# Shaping a minibinder against an actinomycete maleylpyruvate isomerase domain

The surface this binder covers is mostly helical, mixing hydrophobic side chains with charged ones, and is bordered by a short strand. It belongs to a mycothiol-dependent maleylpyruvate isomerase metal-binding domain-containing protein from Actinomycetes.

Target sequence: MTQTYGEAARLPQTDRDQSAAVAEAEGRAAMAVLEKLGDDDWHRPTDCVEWDVRTLVSHLVAQCEDNISLATMARREITGRLRHPGMGPVDAHMAAQVADHTTASGPELTKRFGLLWPRAARARRRRPGLLRRARIDTGVAAAPRMSVGHLLDTVYNRDLWMHRIDLTRATGQSLVVGEHDRLIVEQVIRDLALAWSGAPVALELTGPAGGAWLLGSGEPASVVRADAVACLRALAGRDPDVPLELVRGADTALAAVRRARVVF

Starting binder, a 73-residue helical miniprotein: MFGLEIVALGIDIDNDAAIDEFIDQLTDDEGISREELKEFLRRELRRIRRRNSRRDRRLRRFLRAVLRRLERD

Co-folded model of the target and the binder:
Amino acid sequence: MTQTYGEAARLPQTDRDQSAAVAEAEGRAAMAVLEKLGDDDWHRPTDCVEWDVRTLVSHLVAQCEDNISLATMARREITGRLRHPGMGPVDAHMAAQVADHTTASGPELTKRFGLLWPRAARARRRRPGLLRRARIDTGVAAAPRMSVGHLLDTVYNRDLWMHRIDLTRATGQSLVVGEHDRLIVEQVIRDLALAWSGAPVALELTGPAGGAWLLGSGEPASVVRADAVACLRALAGRDPDVPLELVRGADTALAAVRRARVVF
Amino acid sequence: MFGLEIVALGIDIDNDAAIDEFIDQLTDDEGISREELKEFLRRELRRIRRRNSRRDRRLRRFLRAVLRRLERD
Repeated sequence: MTQTYGEAARLPQTDRDQSAAVAEAEGRAAMAVLEKLGDDDWHRPTDCVEWDVRTLVSHLVAQCEDNISLATMARREITGRLRHPGMGPVDAHMAAQVADHTTASGPELTKRFGLLWPRAARARRRRPGLLRRARIDTGVAAAPRMSVGHLLDTVYNRDLWMHRIDLTRATGQSLVVGEHDRLIVEQVIRDLALAWSGAPVALELTGPAGGAWLLGSGEPASVVRADAVACLRALAGRDPDVPLELVRGADTALAAVRRARVVF
Repeated sequence: MFGLEIVALGIDIDNDAAIDEFIDQLTDDEGISREELKEFLRRELRRIRRRNSRRDRRLRRFLRAVLRRLERD
């Protein structure tokens, strides 16, 4: 049987309006998780090893605040650099984010996230097109440069999505997967394919957010299969031991997928 | 940092009132002092002094404009 794989590098990026709809859907999914957190959940460790659940949620609130106010974002970049000079710039910024919410309770953070997440999505959508076309240095090795539009429309969405997974794993909630999850997965795989430099590989992702794509171009000699959520967690730098199956082809293809990173 | 680059792209550096408003927003909520901001700006200008991309030149102009407004005090 002939298996046909569309080239992931040819997938279109979601446009501004699609990306805002994804942000709203992901915000609702995140709220559903936050609303189920009980008193014992807030202190549980997460896969973000520096953060318990409360601290992780404070990052989510602060990210909304940064999206709404560029002055707040800039302040946190400055205070992060001044107060955490040994950290890389992204980590320093996040340290400043969580420091602003040190005294907030979990329920207070849930309420604030609920008020802010639709405003954050709207603020990202409304940034002017000229700004969106500008390219910036991210300070992240996995994607050293990107357009502001790419950051606003894809990276913030996958960041919230990945943290929703972190929260469900920390607390034992089931991950609810819908159509918007598939769009987020697709955009991550698009970015992976745009950065792909090895021999062509067919990537088969299982589960409700899954799909099958070609990394590279031409005929793939290798086929790698994995659970979609597990694979994307590995692409985000979580869990180096993710189960990847070499369905056929070379072990070098498996190693290349395992080595690959995408900015979340 | 890309947040400062984003702000630099969005502010008219010839508009002194916009620069002053940005300074006030950074300093009024007990985030950072004016002296901390000056020190940061001087350090950042040194860090990027040899970089000459369009992005770097725009960021440098913005940081200088902010520092100039702070130093008028």

Every structure and every effect on binding described here comes from computation, not experiment. Each variant makes one swap in the incumbent, the best design so far.

## 1. Gly3 to His

The binder's Gly3, in its first helix, makes a backbone hydrogen bond to the target's Glu77. Going by predicted binding, is Gly3 to His one to keep or toss?

Result: Keep. Predicted binding improves greatly, and this variant becomes the incumbent.

His3 packs against the target's Met73, Glu77 and His93 and hydrogen bonds to Glu77. The ring probably fills space that glycine leaves empty while giving the acid a polar partner. Nearby, the binder's Ile6 and Val7 also gain contact with Met73.

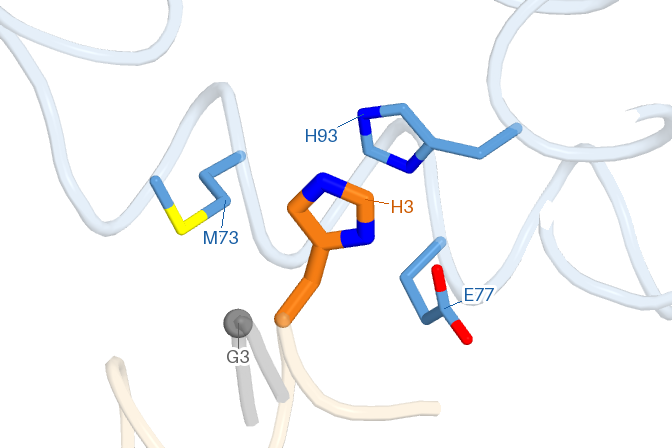
Gly3 to His beside the target's Met73, Glu77 and His93, with the old residue in gray, the new one in orange and target residues in blue. Throughout, dashed lines are the polar contacts of just the one model drawn; the text goes by what most predictions agree on, which may be fewer bonds.

## 2. Gly10 to Ala

Further along the first helix, Gly10 only grazes the target's Leu70 and Leu131. Is predicted binding increased, decreased or unchanged by Gly10 to Ala?

Result: Essentially unchanged. The incumbent stays.

Ala10 remains at the fringe of both leucines, so its methyl group appears to add little here.

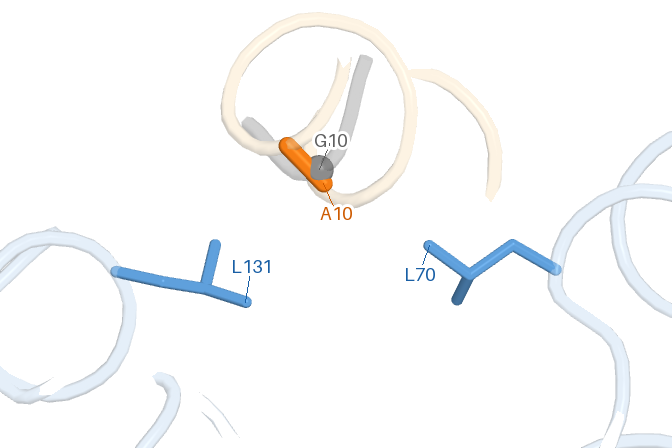
Gly10 to Ala, with the target's Leu70 and Leu131.

## 3. Glu5 to Trp

Glu5, in the first helix, lies against the target's Ile136 and hydrogen bonds to the backbone of Asp137. Does modelled binding survive Glu5 to Trp intact?

Result: No, it weakens sharply, and the swap is dropped.

Trp5 still meets Ile136, but the hydrogen bond is gone. A large aromatic ring seems a poor substitute for a carboxylate that can pair with the strand's backbone.

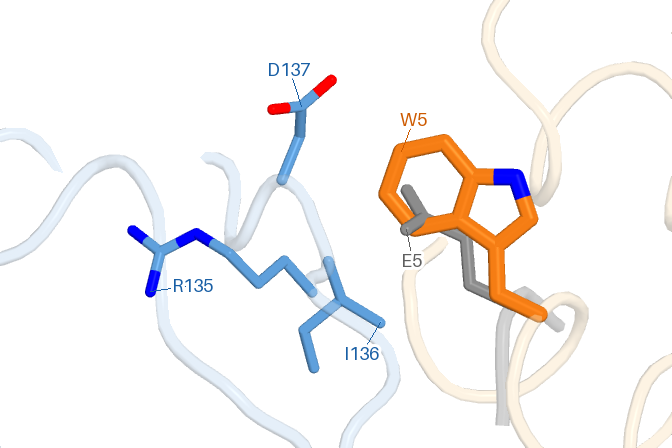
Glu5 to Trp, with the target's Arg135, Ile136 and Asp137.

## 4. Phe2 to Arg

Phe2, at the start of the first helix, nestles against the target's Ile136, Thr138 and Leu151. Up, down or flat: where does predicted binding go after Phe2 to Arg?

Result: Down, a long way. Phe2 stays.

Arg2 reaches Ile136 and Thr138 but loses Leu151. The likely cost is putting a charge into a largely hydrophobic site that suits a phenyl ring.

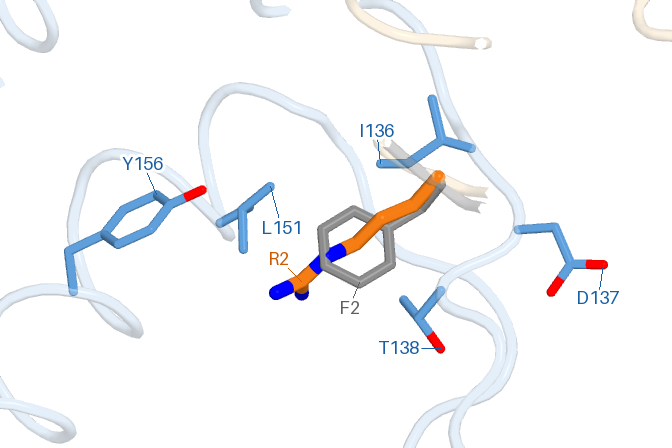
Phe2 to Arg, with the target's Ile136, Asp137, Thr138, Leu151 and Tyr156.

## 5. Leu9 to Ala

Leu9, in the first helix, rests on the target's Leu131 and Ala134. With Leu9 to Ala, would the modelled complex be more or less stable?

Result: More stable. This variant is the new incumbent.

Ala9 hardly reaches either residue, so the contacts do not explain the gain. Possibly leucine is a little too bulky for the helix to sit comfortably.

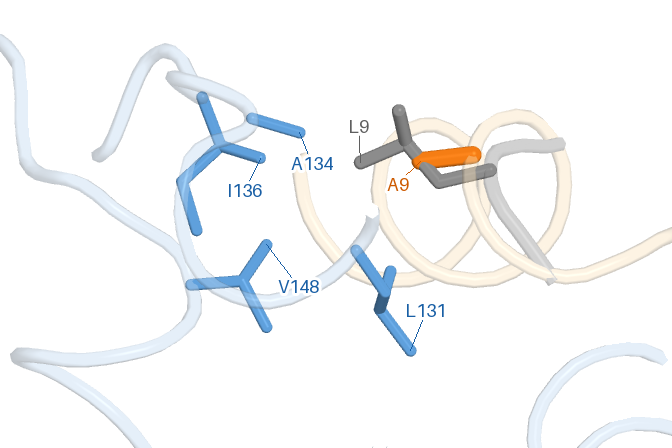
Leu9 to Ala, with the target's Leu131, Ala134, Ile136 and Val148.

## 6. Gly10 to Ala, alongside Ala9

In an incumbent that now carries Ala9, Gly10 still just brushes the target's Leu70 and Leu131. How does Gly10 to Ala rate for predicted binding in this setting?

Result: Beneficial, most likely. Ala10 joins His3 and Ala9 in the incumbent.

This time the methyl group packs against Leu131. The swap was neutral beside Leu9, so trimming that neighbour may let Ala10 settle onto the target.

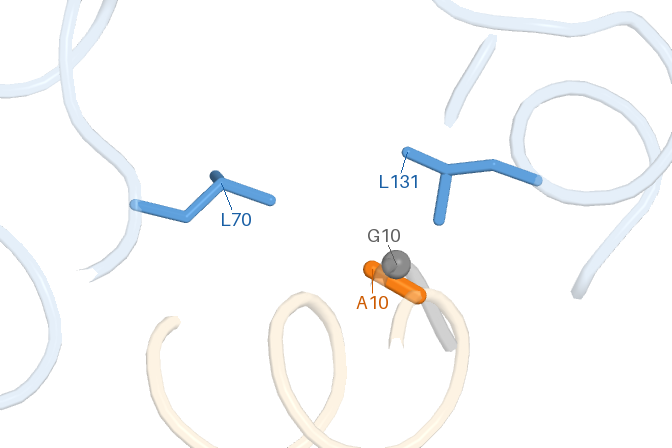
Gly10 to Ala in the Ala9 background, with the target's Leu70 and Leu131.

## 7. Phe22 to Leu

Phe22, in the binder's second helix, sits on the target's Ala74. For predicted binding, should Phe22 to Leu be kept or tossed?

Result: Toss. Predicted binding worsens.

Leu22 touches Ala71 instead, and the binder's Leu26 and Glu30 lose their contacts with that residue. The broad ring may cover this low, alanine-lined patch better than a branched chain can.

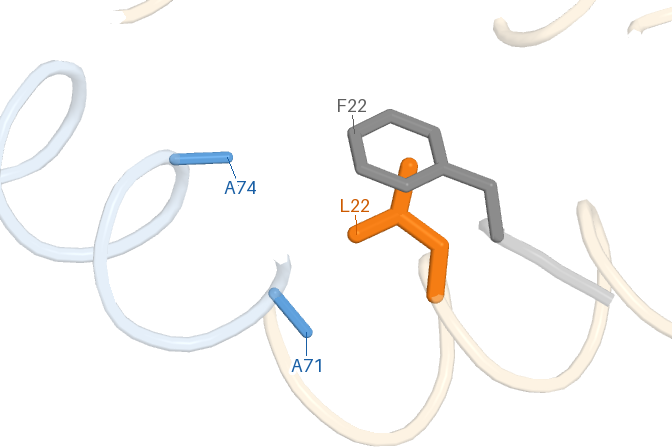
Phe22 to Leu, with the target's Ala71 and Ala74.

## 8. Arg43 to Tyr

Arg43, in the third helix, leans on the target's Leu82. Does Arg43 to Tyr increase predicted binding, decrease it or leave it unchanged?

Result: Unchanged, or nearly so. Arg43 is retained.

Tyr43 makes no lasting contact with the target, which suggests that the arginine's touch on Leu82 is worth little.

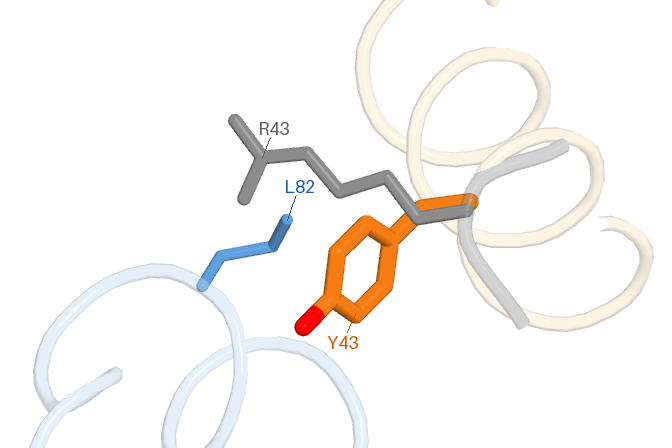
Arg43 to Tyr, with the target's Leu82.

## 9. His3 to Tyr

His3 contacts the target's Met73, Glu77 and His93, with a hydrogen bond to Glu77. Does predicted binding come through His3 to Tyr intact?

Result: No, it falls steeply. His3 stays.

Tyr3 packs against the same residues but makes no hydrogen bond to Glu77. Filling the space is apparently not enough: histidine's smaller ring seems to place a donor where the acid can use it.

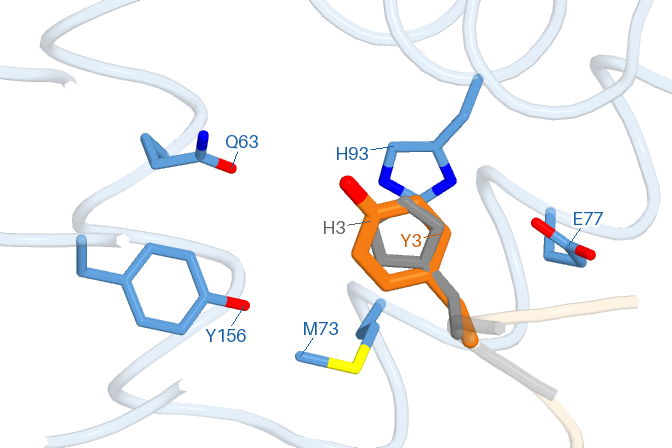
His3 to Tyr, with the target's Gln63, Met73, Glu77, His93 and Tyr156.

## 10. Arg43 to Ile

The incumbent's Arg43 still lies against the target's Leu82. Is predicted binding up, down or flat after Arg43 to Ile?

Result: Flat, and the incumbent stands.

Ile43 only skims Leu82. A hydrophobic side chain might seem a natural partner for leucine, but this one is probably too short to profit.

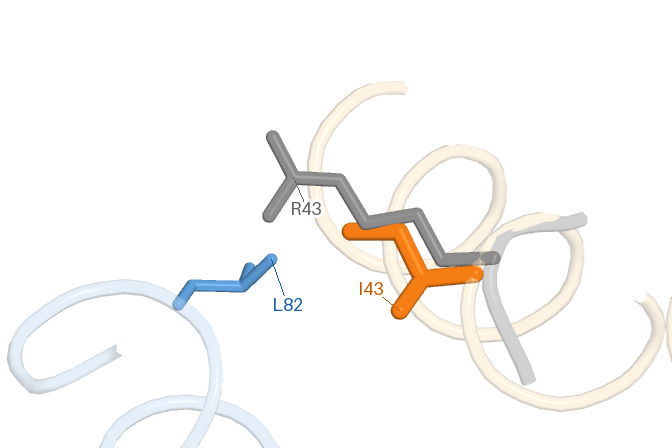
Arg43 to Ile, with the target's Leu82.

## 11. Arg43 to Asn

A small polar residue now replaces the arginine that touches the target's Leu82. Would Arg43 to Asn make the modelled complex more or less stable?

Result: About equally stable. The swap is not carried forward.

Asn43 makes only glancing contact with Leu82. Aromatic, aliphatic and polar replacements all fare alike, so this position appears to contribute little.

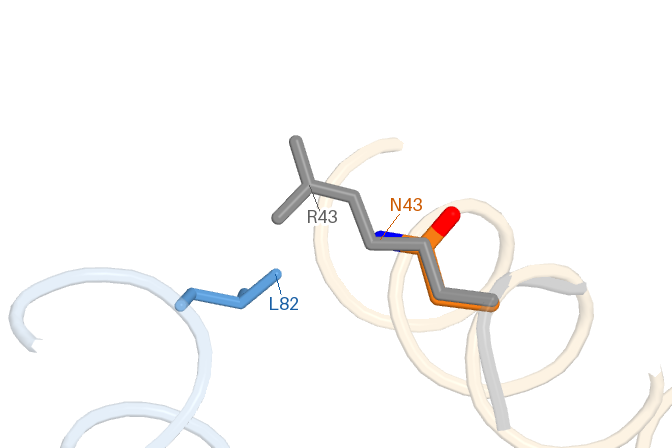
Arg43 to Asn, with the target's Leu82.

## 12. Leu4 to Ala

In the incumbent, Leu4 of the first helix has only marginal contact with the target's Glu77. How does Leu4 to Ala rate as a change to predicted binding?

Result: Harmful, most likely, and by a wide margin. Leu4 stays.

Ala4 is just as marginal, so direct contacts do not account for the loss. Elsewhere, the binder's Glu5 stops packing on Asp137 and Ile6 leaves Leu151. Leu4 may help hold the first helix in position.

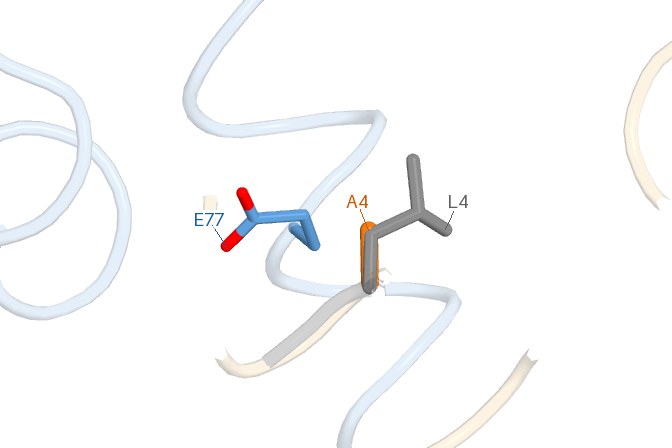
Leu4 to Ala, with the target's Glu77.

## 13. Glu44 to Ile

Glu44, in the third helix, forms a salt bridge with the target's Arg81. Judged on predicted binding, is Glu44 to Ile worth keeping?

Result: Toss it. Predicted binding declines.

Ile44 scarcely meets Arg81 and cannot pair with its charge. Losing the salt bridge is the likely cause, especially as the binder's positive Arg47 also sits near Arg81.

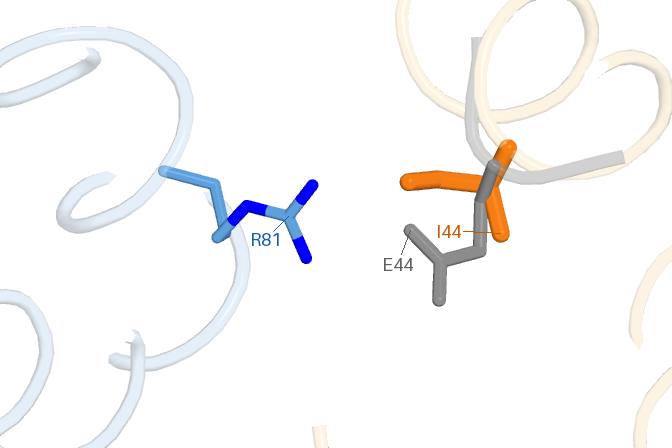
Glu44 to Ile, with the target's Arg81.

## 14. Met1 to Leu

Met1, just ahead of the first helix, touches the target's Pro89 and makes a backbone hydrogen bond to Glu77. Is predicted binding increased, decreased or unchanged with Met1 to Leu?

Result: Decreased, so Met1 remains.

Leu1 preserves the hydrogen bond but misses Pro89. Methionine's longer, flexible chain may fit better, though the Pro89 contact also vanishes in variant 11 without a penalty.

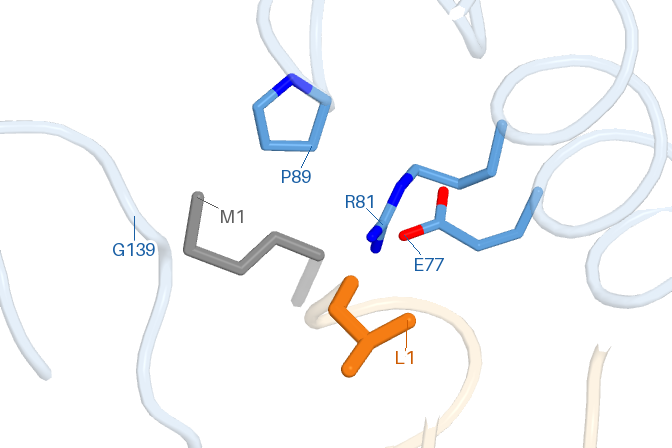
Met1 to Leu, with the target's Glu77, Arg81, Pro89 and Gly139.

## 15. Arg58 to Ser

Arg58, in the fourth helix, hydrogen bonds to the backbone of the target's Arg135. Does modelled binding hold up after Arg58 to Ser?

Result: No, it weakens greatly. The incumbent keeps Arg58.

Ser58 has no consistent contact with the target. It is presumably too short to reach the strand, which costs the fourth helix an anchor.

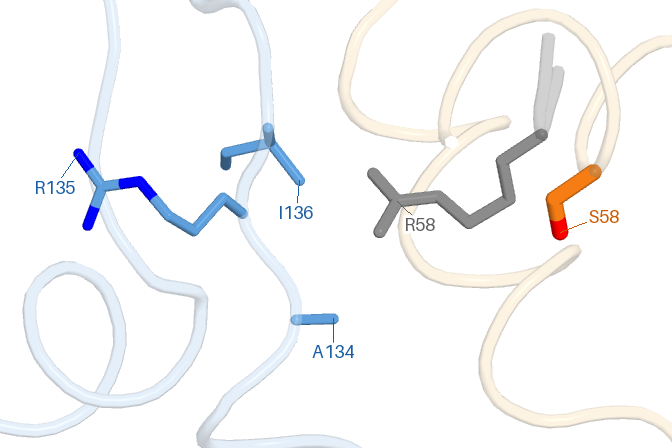
Arg58 to Ser, with the target's Ala134, Arg135 and Ile136.

## 16. Glu5 to Asp

Glu5 now packs against the target's Ile136 and Asp137, hydrogen bonding to the backbone of Asp137 while sitting near its negative charge. Does Glu5 to Asp send predicted binding up or down, or leave it flat?

Result: Flat. Glu5 is retained.

Asp5 keeps the Ile136 contact and the hydrogen bond, while both the packing and the like-charge proximity with Asp137 disappear. Set beside the tryptophan variant, this suggests the hydrogen bond matters more than the acid's length.

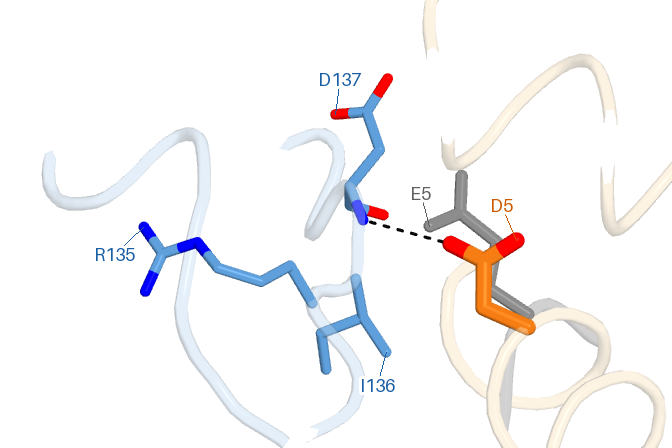
Glu5 to Asp, with the target's Arg135, Ile136 and Asp137.

## The final design

The best design is variant 6, carrying Gly3 to His, Leu9 to Ala and Gly10 to Ala. It is predicted to bind far better than the start, and its interface is modelled with confidence.

Final sequence: MFHLEIVAAAIDIDNDAAIDEFIDQLTDDEGISREELKEFLRRELRRIRRRNSRRDRRLRRFLRAVLRRLERD

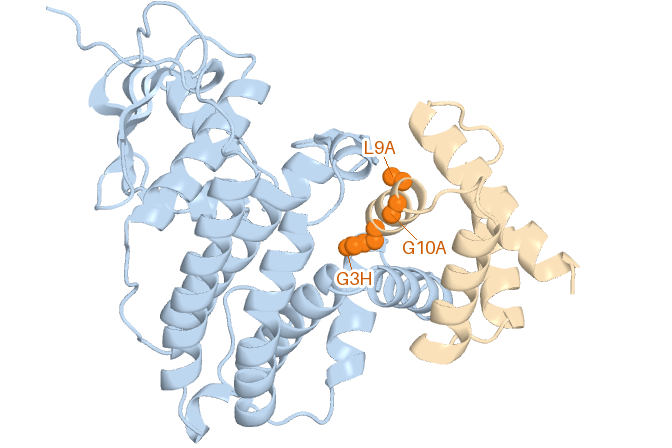
The whole final complex, with the target in pale blue, the binder in pale orange and the side chains that differ from the start as orange spheres.

## What this target wants from a binder

The predictions favor an interface led by the binder's first helix. They call for phenylalanine at position 2 against the target's Ile136, Thr138 and Leu151, and histidine at 3 to pack near Met73 and His93 while hydrogen bonding to Glu77. Position 5 suits either acid, bonded to the backbone of Asp137. Alanines do well at 9 and 10 near Leu131, the second helping only once the first is in place. Met1 and Leu4 are best kept, although the reasons are less clear.

On the other helices, the predictions favor Phe22 over the target's Ala74, Glu44 paired with Arg81, and Arg58 reaching the backbone of Arg135. Position 43 tolerates every replacement tried.

The swaps to avoid, by these predictions, put arginine at 2, tyrosine at 3 or tryptophan at 5, shrink the side chain at 4, 22 or 58, or remove the charge at 44.